The surface this nanobody covers is a patch of strands and adjoining loops, with a helix at its edge, on a DUF1801 domain-containing protein from a Microbacteriaceae bacterium. All structures and binding effects described here are predicted by computation, not measured.

Target sequence: MRKLERDEAELYFDLIPKSQAEVLLDLRARLVKLAKAEEDLIISYQLPTIRVEGKNFLAFAAWKDFYSIYLLSGRLGEFIADELTQGDLDKSTLRFAWNERVTDKTLKLLIKAKKEELAAKAR

Starting nanobody: QVQLVESGGGLVQAGDSLRLSCAASGRTSSIQVMAWFRQAPGKEREFVAAILKIDGSTYYADSVRGRFTISKDNAKNTVNLRMNSLKSEDTAIYYCAATNAPLVDDDDFEDIIDYWGQGTQVTVSS

Co-folded model of the target and the binder:
């Protein structure tokens, strides 16, 4: 299996409608800043993926009627469900309508939960 | 919620072929990857094969490449694993798996699985 390099990940945004690209590029920039990630994005099988400390952290994608954030953990969604105030959560996938901008509060919740999960696994 | 039910396991002899099926029910439209894992006695569960919904791309563990074929039947919401040239080391419980994320991760794919079946036993005797 093969992961795409950063330059190939940028092509993802050229291939979707401009209005959708603007939403996801804003999301990417906020995730990079809030998670203190490198700006390197790796697409695993055509998805932009944020990496932190050499590991896949969160991924996201455009769909016709919504965009998704992927937690990359089948159990993490259950752990945070009661604290979420926006989005439609199904297991490891959090979905938003195109007119629903994910807030920094929600992003910080996801980032904190994901960092805690990865730290527990490294022990 | 999604339920996955495997079928088709059994006892076969080395060199035989066997076909496993996995029926998905519930909120199946959200599933983006279906996969098979297996767990041999005394070993950790390992990835076997996966198929992506979006383009039908398939992925295989090196130990089964060329012998196993994963395929899907969209009309029946099933995924199949055809296993040819079976060896004794293929003896394991085979699990159907699915995730809503449209990706397959080489390092930690088991971690991103959202739904697991109960497993079906495959035993290969010499």
């Amino acid at each position: 299996m093969r992961k795409l390099e950063r330059d190939e990940a940028e092509l993802y945004f050229d291939l979707i409608p401009k209005s959708q690209a603007e939403v996801l590029l804003d999301l990417r920039a906020r995730l990079v800043k809030l998670a203190k990630a490198e700006e390197d994005l790796i697409i695993s099988y055509q998805l932009p993926t944020i990496r932190v400390e050499g590991k896949n952290f969160l991924a996201f994608a455009a769909w016709k009627d919504f965009y998704s954030i992927y937690l990359l953990s089948g159990r993490l969604g259950e752990f945070i469900a009661d604290e979420l105030t926006q989005g439609d959560l199904d297991k490891s996938t959090l979905r938003f309508a195109w007119n629903e901008r994910v807030t920094d509060k929600t992003l910080k919740l996801l980032i904190k939960a994901k960092k805690e999960e990865l730290a527990a696994k490294a022990r | 919620q999604v339920q996955l039910v495997e079928s088709g396991g059994g006892l076969v002899q080395a060199g035989d072929s066997l076909r496993l099926s996995c029926a998905a029910s519930g909120r199946t439209s959200s599933i983006q990857v279906m996969a098979w894992f297996r767990q041999a006695p005394g070993k950790e569960r390992e990835f076997v094969a996966a198929i992506l919904k979006i383009d039908g791309s398939t992925y295989y563990a090196d130990s089964v490449r060329g012998r196993f074929t994963i395929s899907k039947d969209n009309a029946k919401n099933t995924v199949n694993l055809r296993m040819n040239s079976l060896k004794s080391e293929d003896t394991a419980i085979y699990y159907c798996a699915a995730t809503n994320a449209p990706l397959v991760d080489d390092d930690d794919f088991e971690d991103i699985i959202d739904y697991w079946g109960q497993g079906t036993q495959v035993t290969v005797s010499s």

Numbering is sequential along each chain rather than following an antibody scheme. Each candidate is compared with the baseline, the best design so far, which begins as the starting nanobody.

## Candidate 1: Y59W + N100D

The binder's Tyr59, in CDR2, rests against target Met1, while Asn100, in CDR3, hydrogen-bonds to target Asp90, including its backbone. Replacing both is predicted to impair binding, and the baseline stays.

The complex cannot be modelled reliably, so the new contacts are unknown. Plausibly, Asp100 gives up a hydrogen-bond donor and puts negative charge beside the target's aspartate, though the changes are not separated here.

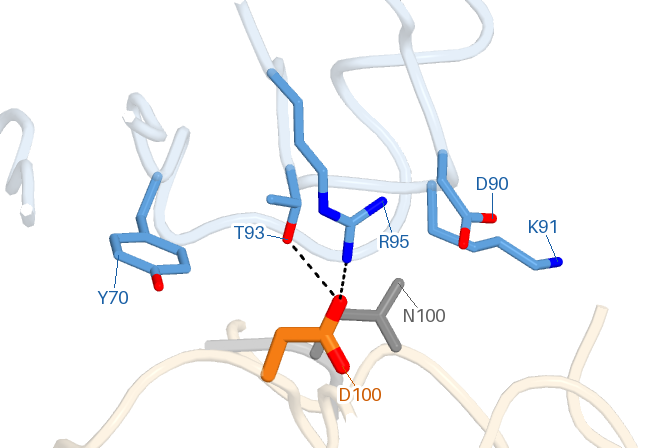
N100D near target Asp90, Thr93 and Arg95, with the old side chain gray, the new one orange and target residues blue. These views use one predicted model apiece and draw its polar contacts as dashes; the text counts only contacts that most of the models share.

## Candidate 2: N100P + D114Y

Asn100 bonds to target Asp90, and Asp114, further along CDR3, lies against target Lys91 and hydrogen-bonds to Ser92. This candidate is far inferior by the score and is dropped.

No dependable binding arrangement emerges. Proline cannot donate a hydrogen bond, and tyrosine puts a bulky ring where a small acid sat. Either could disturb the grip on this target loop.

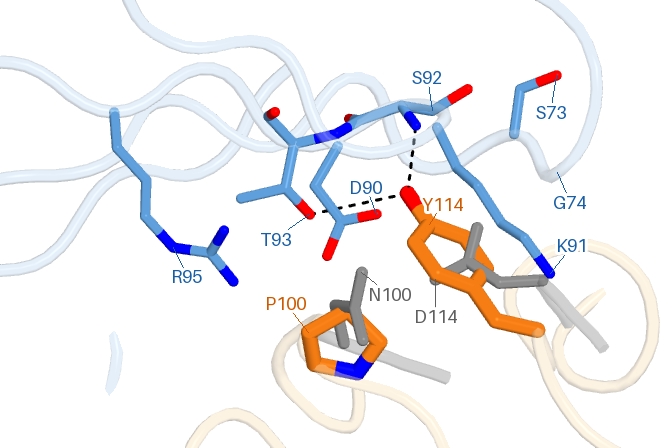
N100P and D114Y alongside target Asp90, Lys91, Ser92 and Thr93.

## Candidate 3: D106P + D107S

In CDR3, Asp106 only grazes target Tyr45, and Asp107 has no lasting partner. The score is essentially unchanged, so neither change is kept.

Neither new residue holds a contact, suggesting that these acids contribute little at this stage. Binder Arg27 is no longer close to the like-charged target Arg95, without evident benefit.

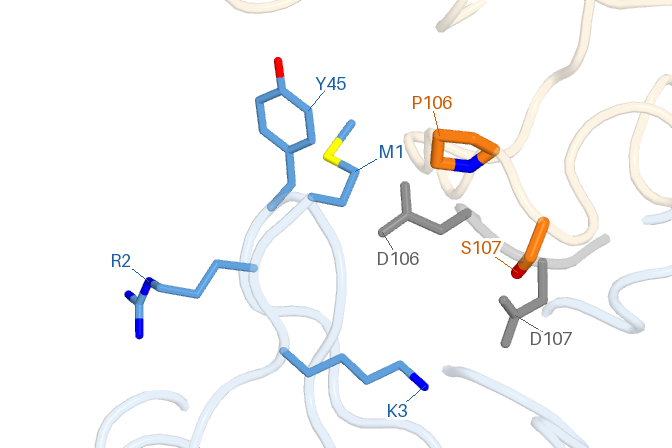
D106P and D107S near target Met1, Arg2, Lys3 and Tyr45.

## Candidate 4: Y59W + I112P

Tyr59 touches target Met1, and Ile112 in CDR3 sits against target Leu72. Predicted binding stays about level, and the baseline stands.

Pro112 preserves the nonpolar contact, while Trp59 merely brushes target Met1 and Ser44. Binder Asp107 gains bonds to target Arg51 and Asn56, perhaps offsetting contacts lost by binder Ser30 and Leu103. That tryptophan is tolerated here points toward N100D as the problem in candidate 1.

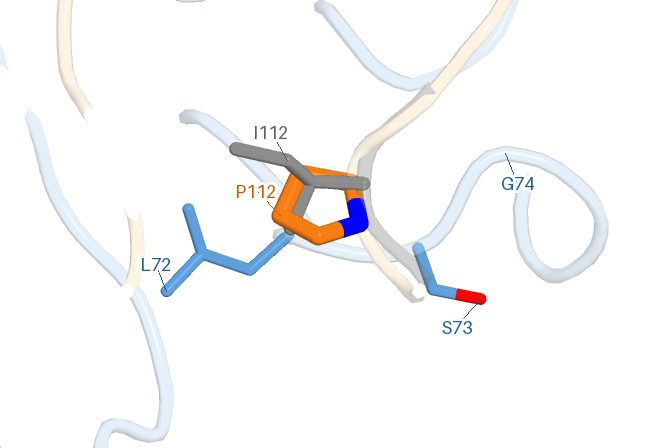
I112P beside target Leu72, Ser73 and Gly74.

## Candidate 5: A101P + D105N

Both positions are in CDR3, where Ala101 lies against target Tyr70 and Asp105 hydrogen-bonds to target Asn56. The pair is predicted to improve binding and enters the baseline.

Pro101 keeps the Tyr70 contact, and Asn105 now rests on target Tyr45. Proline may stiffen the loop while offering the aromatic ring more nonpolar surface, and a neutral amide may suit Tyr45 better than an acid. Credit cannot be divided between them.

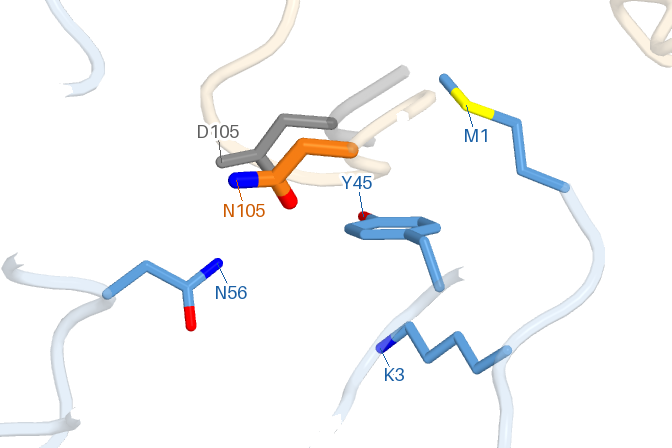
D105N among target Met1, Lys3, Tyr45 and Asn56.

## Candidate 6: D114E

In the new baseline, Asp114 only leans on target Lys91. Lengthening it to glutamate proves superior by the score, and the change is carried forward.

Glu114 retains Lys91 and hydrogen-bonds to the backbone of target Ser92 and Thr93, as well as the Thr93 side chain. The charge is the same, so the likely advantage is reach from the extra methylene. Meanwhile, binder Asn100 settles against Thr93, and Ser30 switches from target Asp90 to Arg95.

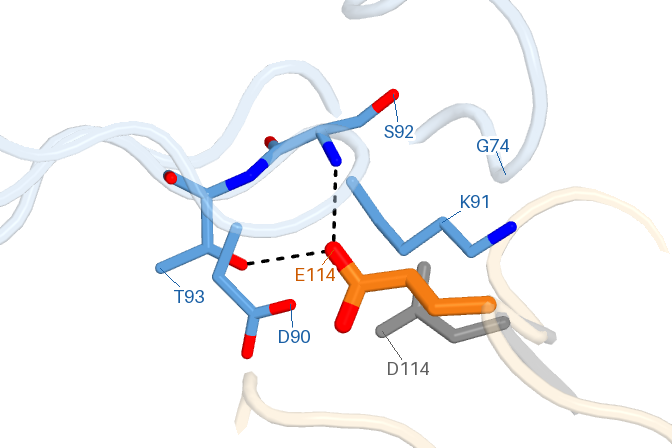
D114E with target Gly74, Asp90, Lys91, Ser92 and Thr93.

## Candidate 7: P101N + Y115W

Pro101 sits on target Tyr70. Tyr115, at the end of CDR3, hydrogen-bonds to target Asp90 and lies across both it and Lys91. Changing the two is predicted to impair binding severely, and both are discarded.

The model finds no trustworthy placement. Asparagine relaxes the proline's backbone constraint, and tryptophan lacks tyrosine's hydrogen-bonding hydroxyl, so either might be responsible.

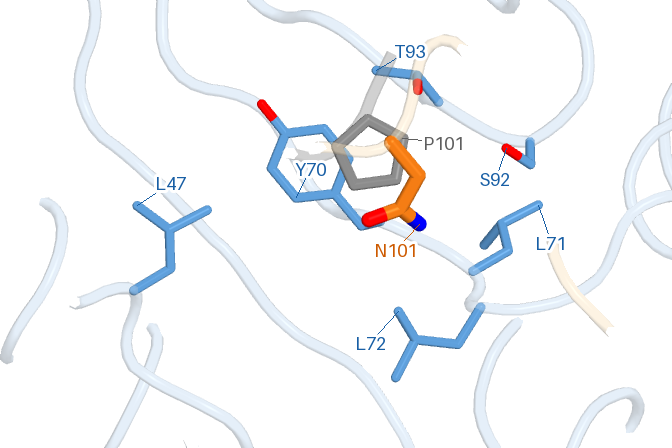
P101N near target Leu47, Tyr70, Leu72 and Thr93.

## Candidate 8: S30K

Ser30, in CDR1, hydrogen-bonds to target Arg95. Lysine makes little difference to the score, so serine stays.

Lys30 lies along target Phe66 and Arg95, and binder Val104 picks up target Met1. The added packing may simply balance the lost hydrogen bond.

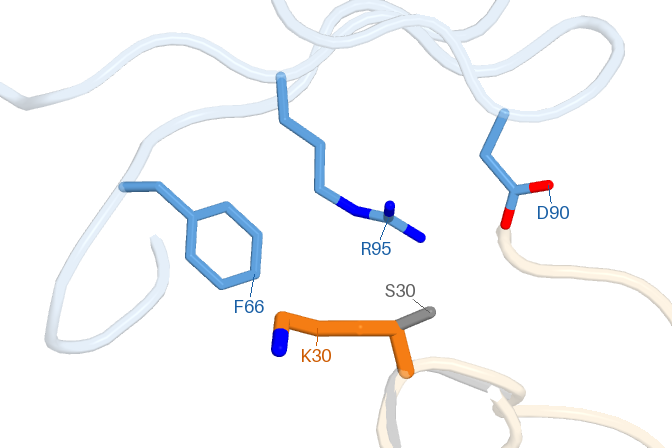
S30K beside target Phe66, Asp90 and Arg95.

## Candidate 9: D108Y + Y115R

Asp108 in CDR3 makes only glancing contact with target Asn56, whereas Tyr115 engages target Asp90 and Lys91. By the score, the result is greatly inferior, and it is set aside.

There is no reliable complex to inspect. Arginine could in principle pair with Asp90, but it removes the aromatic ring and brings positive charge near Lys91. The bulk of Tyr108 could also contribute.

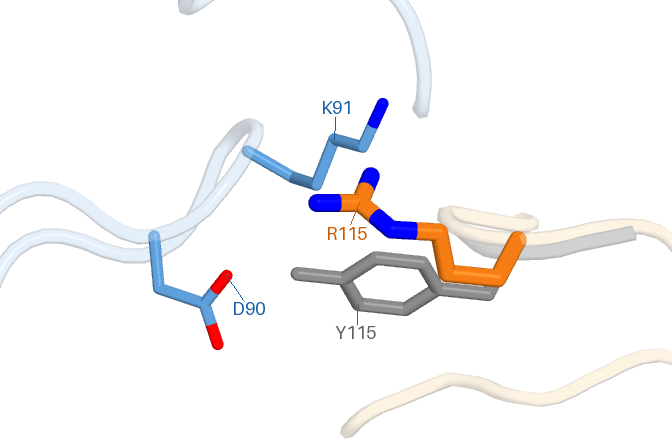
Y115R near target Asp90 and Lys91, with the variant laid onto the earlier design's pose.

## Candidate 10: S30V + Y115W

Ser30 bonds to target Arg95, and Tyr115 to target Asp90. These changes are predicted to impair binding heavily, leaving the baseline as it was.

Val30 scarcely reaches Asp90. Trp115 still rests on target Lys91 but loses Asp90, as does binder Asn100, and gains elsewhere, including a salt bridge from binder Arg27 to Asp90, do not compensate. Candidates 7, 9 and 10 all replace Tyr115 and all fall sharply, which suggests its ring and hydroxyl matter, although it is never changed alone.

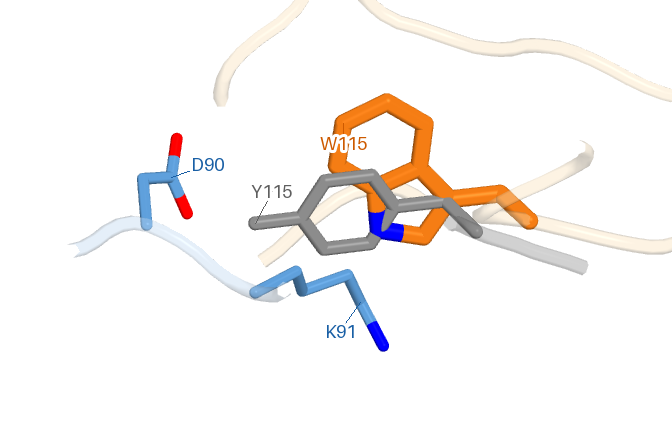
Y115W next to target Asp90 and Lys91.

## Candidate 11: S30R + E114D

Ser30 pairs with target Arg95, while Glu114 contacts target Lys91 and bonds to Ser92 and Thr93. The candidate comes out inferior by the score and is not adopted.

Arg30 forms salt bridges with target Asp88 and Asp90 but also crowds the positive Arg95. Asp114 keeps only Lys91, and binder Leu103 and Asn105 leave target Tyr45. The lost hydrogen bonds at 114 fit the reach explanation from candidate 6, though arginine may share the cost.

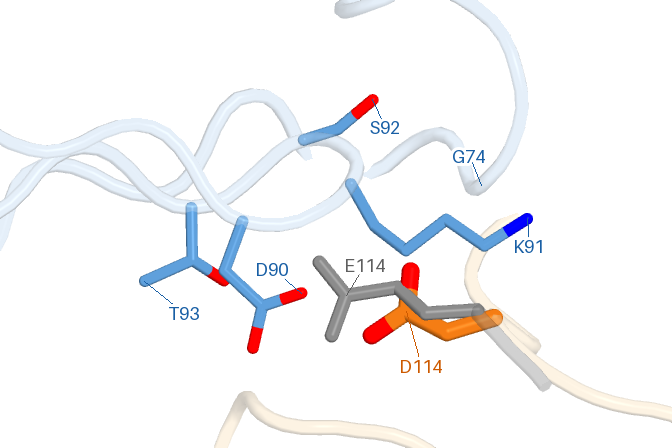
E114D with target Asp90, Lys91, Ser92 and Thr93.

## Candidate 12: N100H + L103I

Asn100 now hydrogen-bonds to target Asp90 and Arg95 and touches Thr93. Leu103, in CDR3, lies on target Tyr45 and Leu47. Together the changes are predicted to improve binding, giving a new baseline.

His100 bonds to Asp90 and Thr93 and fits against both, along with target Tyr70. Ile103 retains only Leu47. Histidine is the more obvious contributor, since it can donate a hydrogen bond, unlike Asp or Pro, and adds a ring for packing. Its effect is not isolated, however.

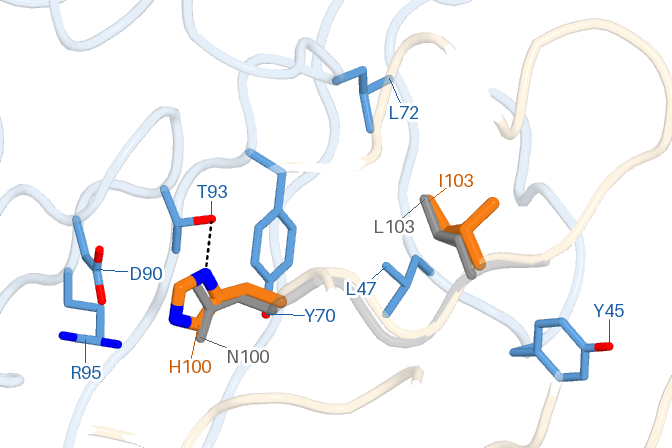
N100H and L103I among target Tyr45, Leu47, Tyr70, Asp90 and Thr93.

## Candidate 13: V33T

Val33 in CDR1 has no persistent contact with the target. Predicted binding is much the same with threonine, and the baseline is retained.

Thr33 also stays clear of the target, so this similarly shaped, more polar residue probably has little to influence.

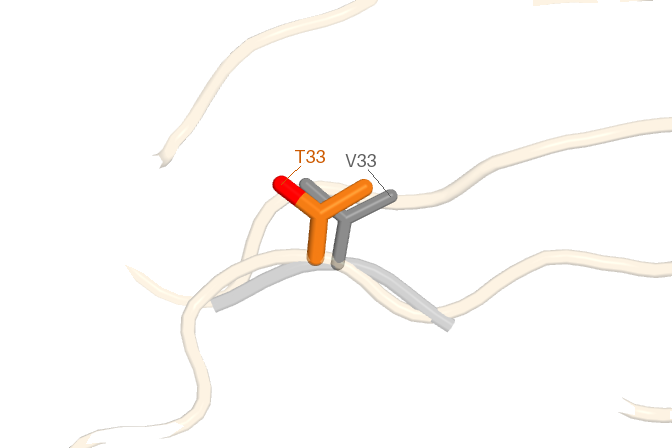
V33T, with no target residue close enough to draw.

## Candidate 14: V33T + N105P

Neither Val33 nor, by now, Asn105 holds a target contact. This combination is superior by the score, and both changes are kept.

The contacts do not explain the gain. Neither new residue engages the target, and binder Pro102 and Ile103 lose target Tyr70 and Leu47, respectively. Since V33T alone was neutral, Pro105 is the likelier cause, perhaps by restricting CDR3 to a favorable shape.

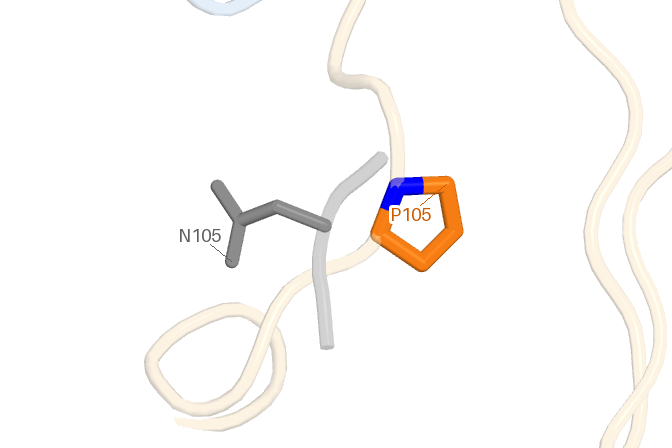
N105P, with no target residue near enough to show.

## Candidate 15: D111H + E114T

Asp111 in CDR3 makes a salt bridge to target Lys121 and a backbone-to-backbone hydrogen bond with Gly74. Glu114 touches target Gly74 and Lys91 and bonds to Ser92 and Thr93. Replacing both acids is predicted to impair binding greatly, so they stay.

His111 keeps the backbone bond and finds target Ser73 and Glu117, but the salt bridge is gone. Thr114 preserves the packing without the hydrogen bonds, presumably being too short. Either loss could drive the decline.

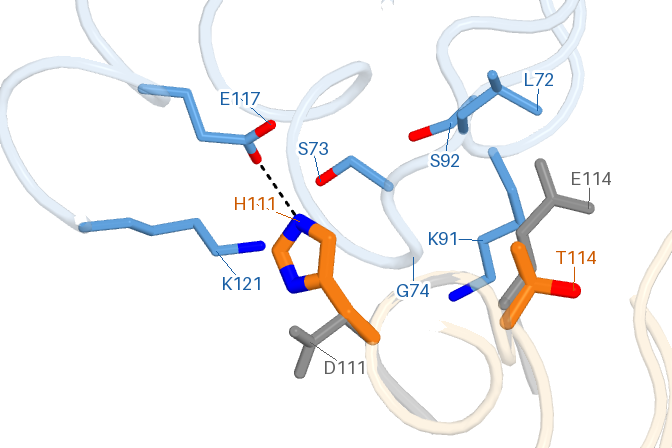
D111H and E114T near target Ser73, Gly74, Lys91, Ser92, Glu117 and Lys121.

## What the predictions favor

The best design is candidate 14, carrying V33T + N100H + A101P + L103I + D105P + D114E. It is far superior to the start by the score, and its interface is modelled with confidence.

Final nanobody: QVQLVESGGGLVQAGDSLRLSCAASGRTSSIQTMAWFRQAPGKEREFVAAILKIDGSTYYADSVRGRFTISKDNAKNTVNLRMNSLKSEDTAIYYCAATHPPIVPDDDFEDIIEYWGQGTQVTVSS

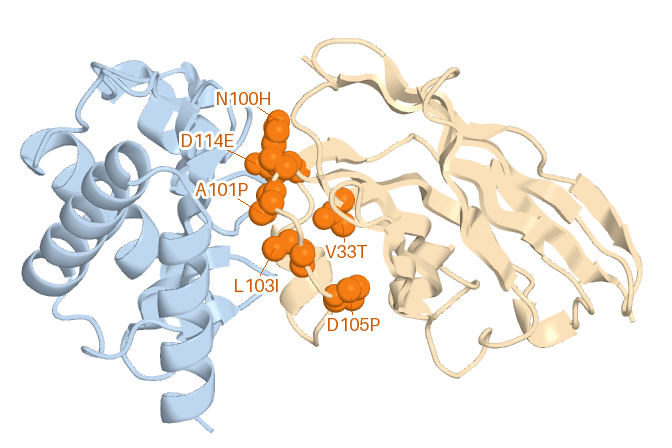
The final complex, with the target pale blue, the binder pale orange and side chains that differ from the start as orange spheres.

CDR3 carries most of the interface. Against the target stretch from Asp90 to Thr93, the predictions favor a hydrogen-bonding ring at binder position 100 (His), a long acid at 114 (Glu) and tyrosine at 115. They also favor keeping binder Asp111 opposite target Lys121.

The target's Tyr45, Leu47, Tyr70 and Leu72 take nonpolar side chains, supplied by binder Pro101, Pro102, Ile103 and Ile112, with Pro105 possibly shaping the loop. At the rim, binder Gln32 and Ile54 cover target Trp63, and Arg27 pairs with target Asp88.

The predictions argue against Asp or Pro at binder position 100, shorter side chains at 114, and replacing Asp111 or Tyr115, although most of that evidence comes from paired changes. Extra positive charge at binder position 30, beside target Arg95, shows no predicted benefit.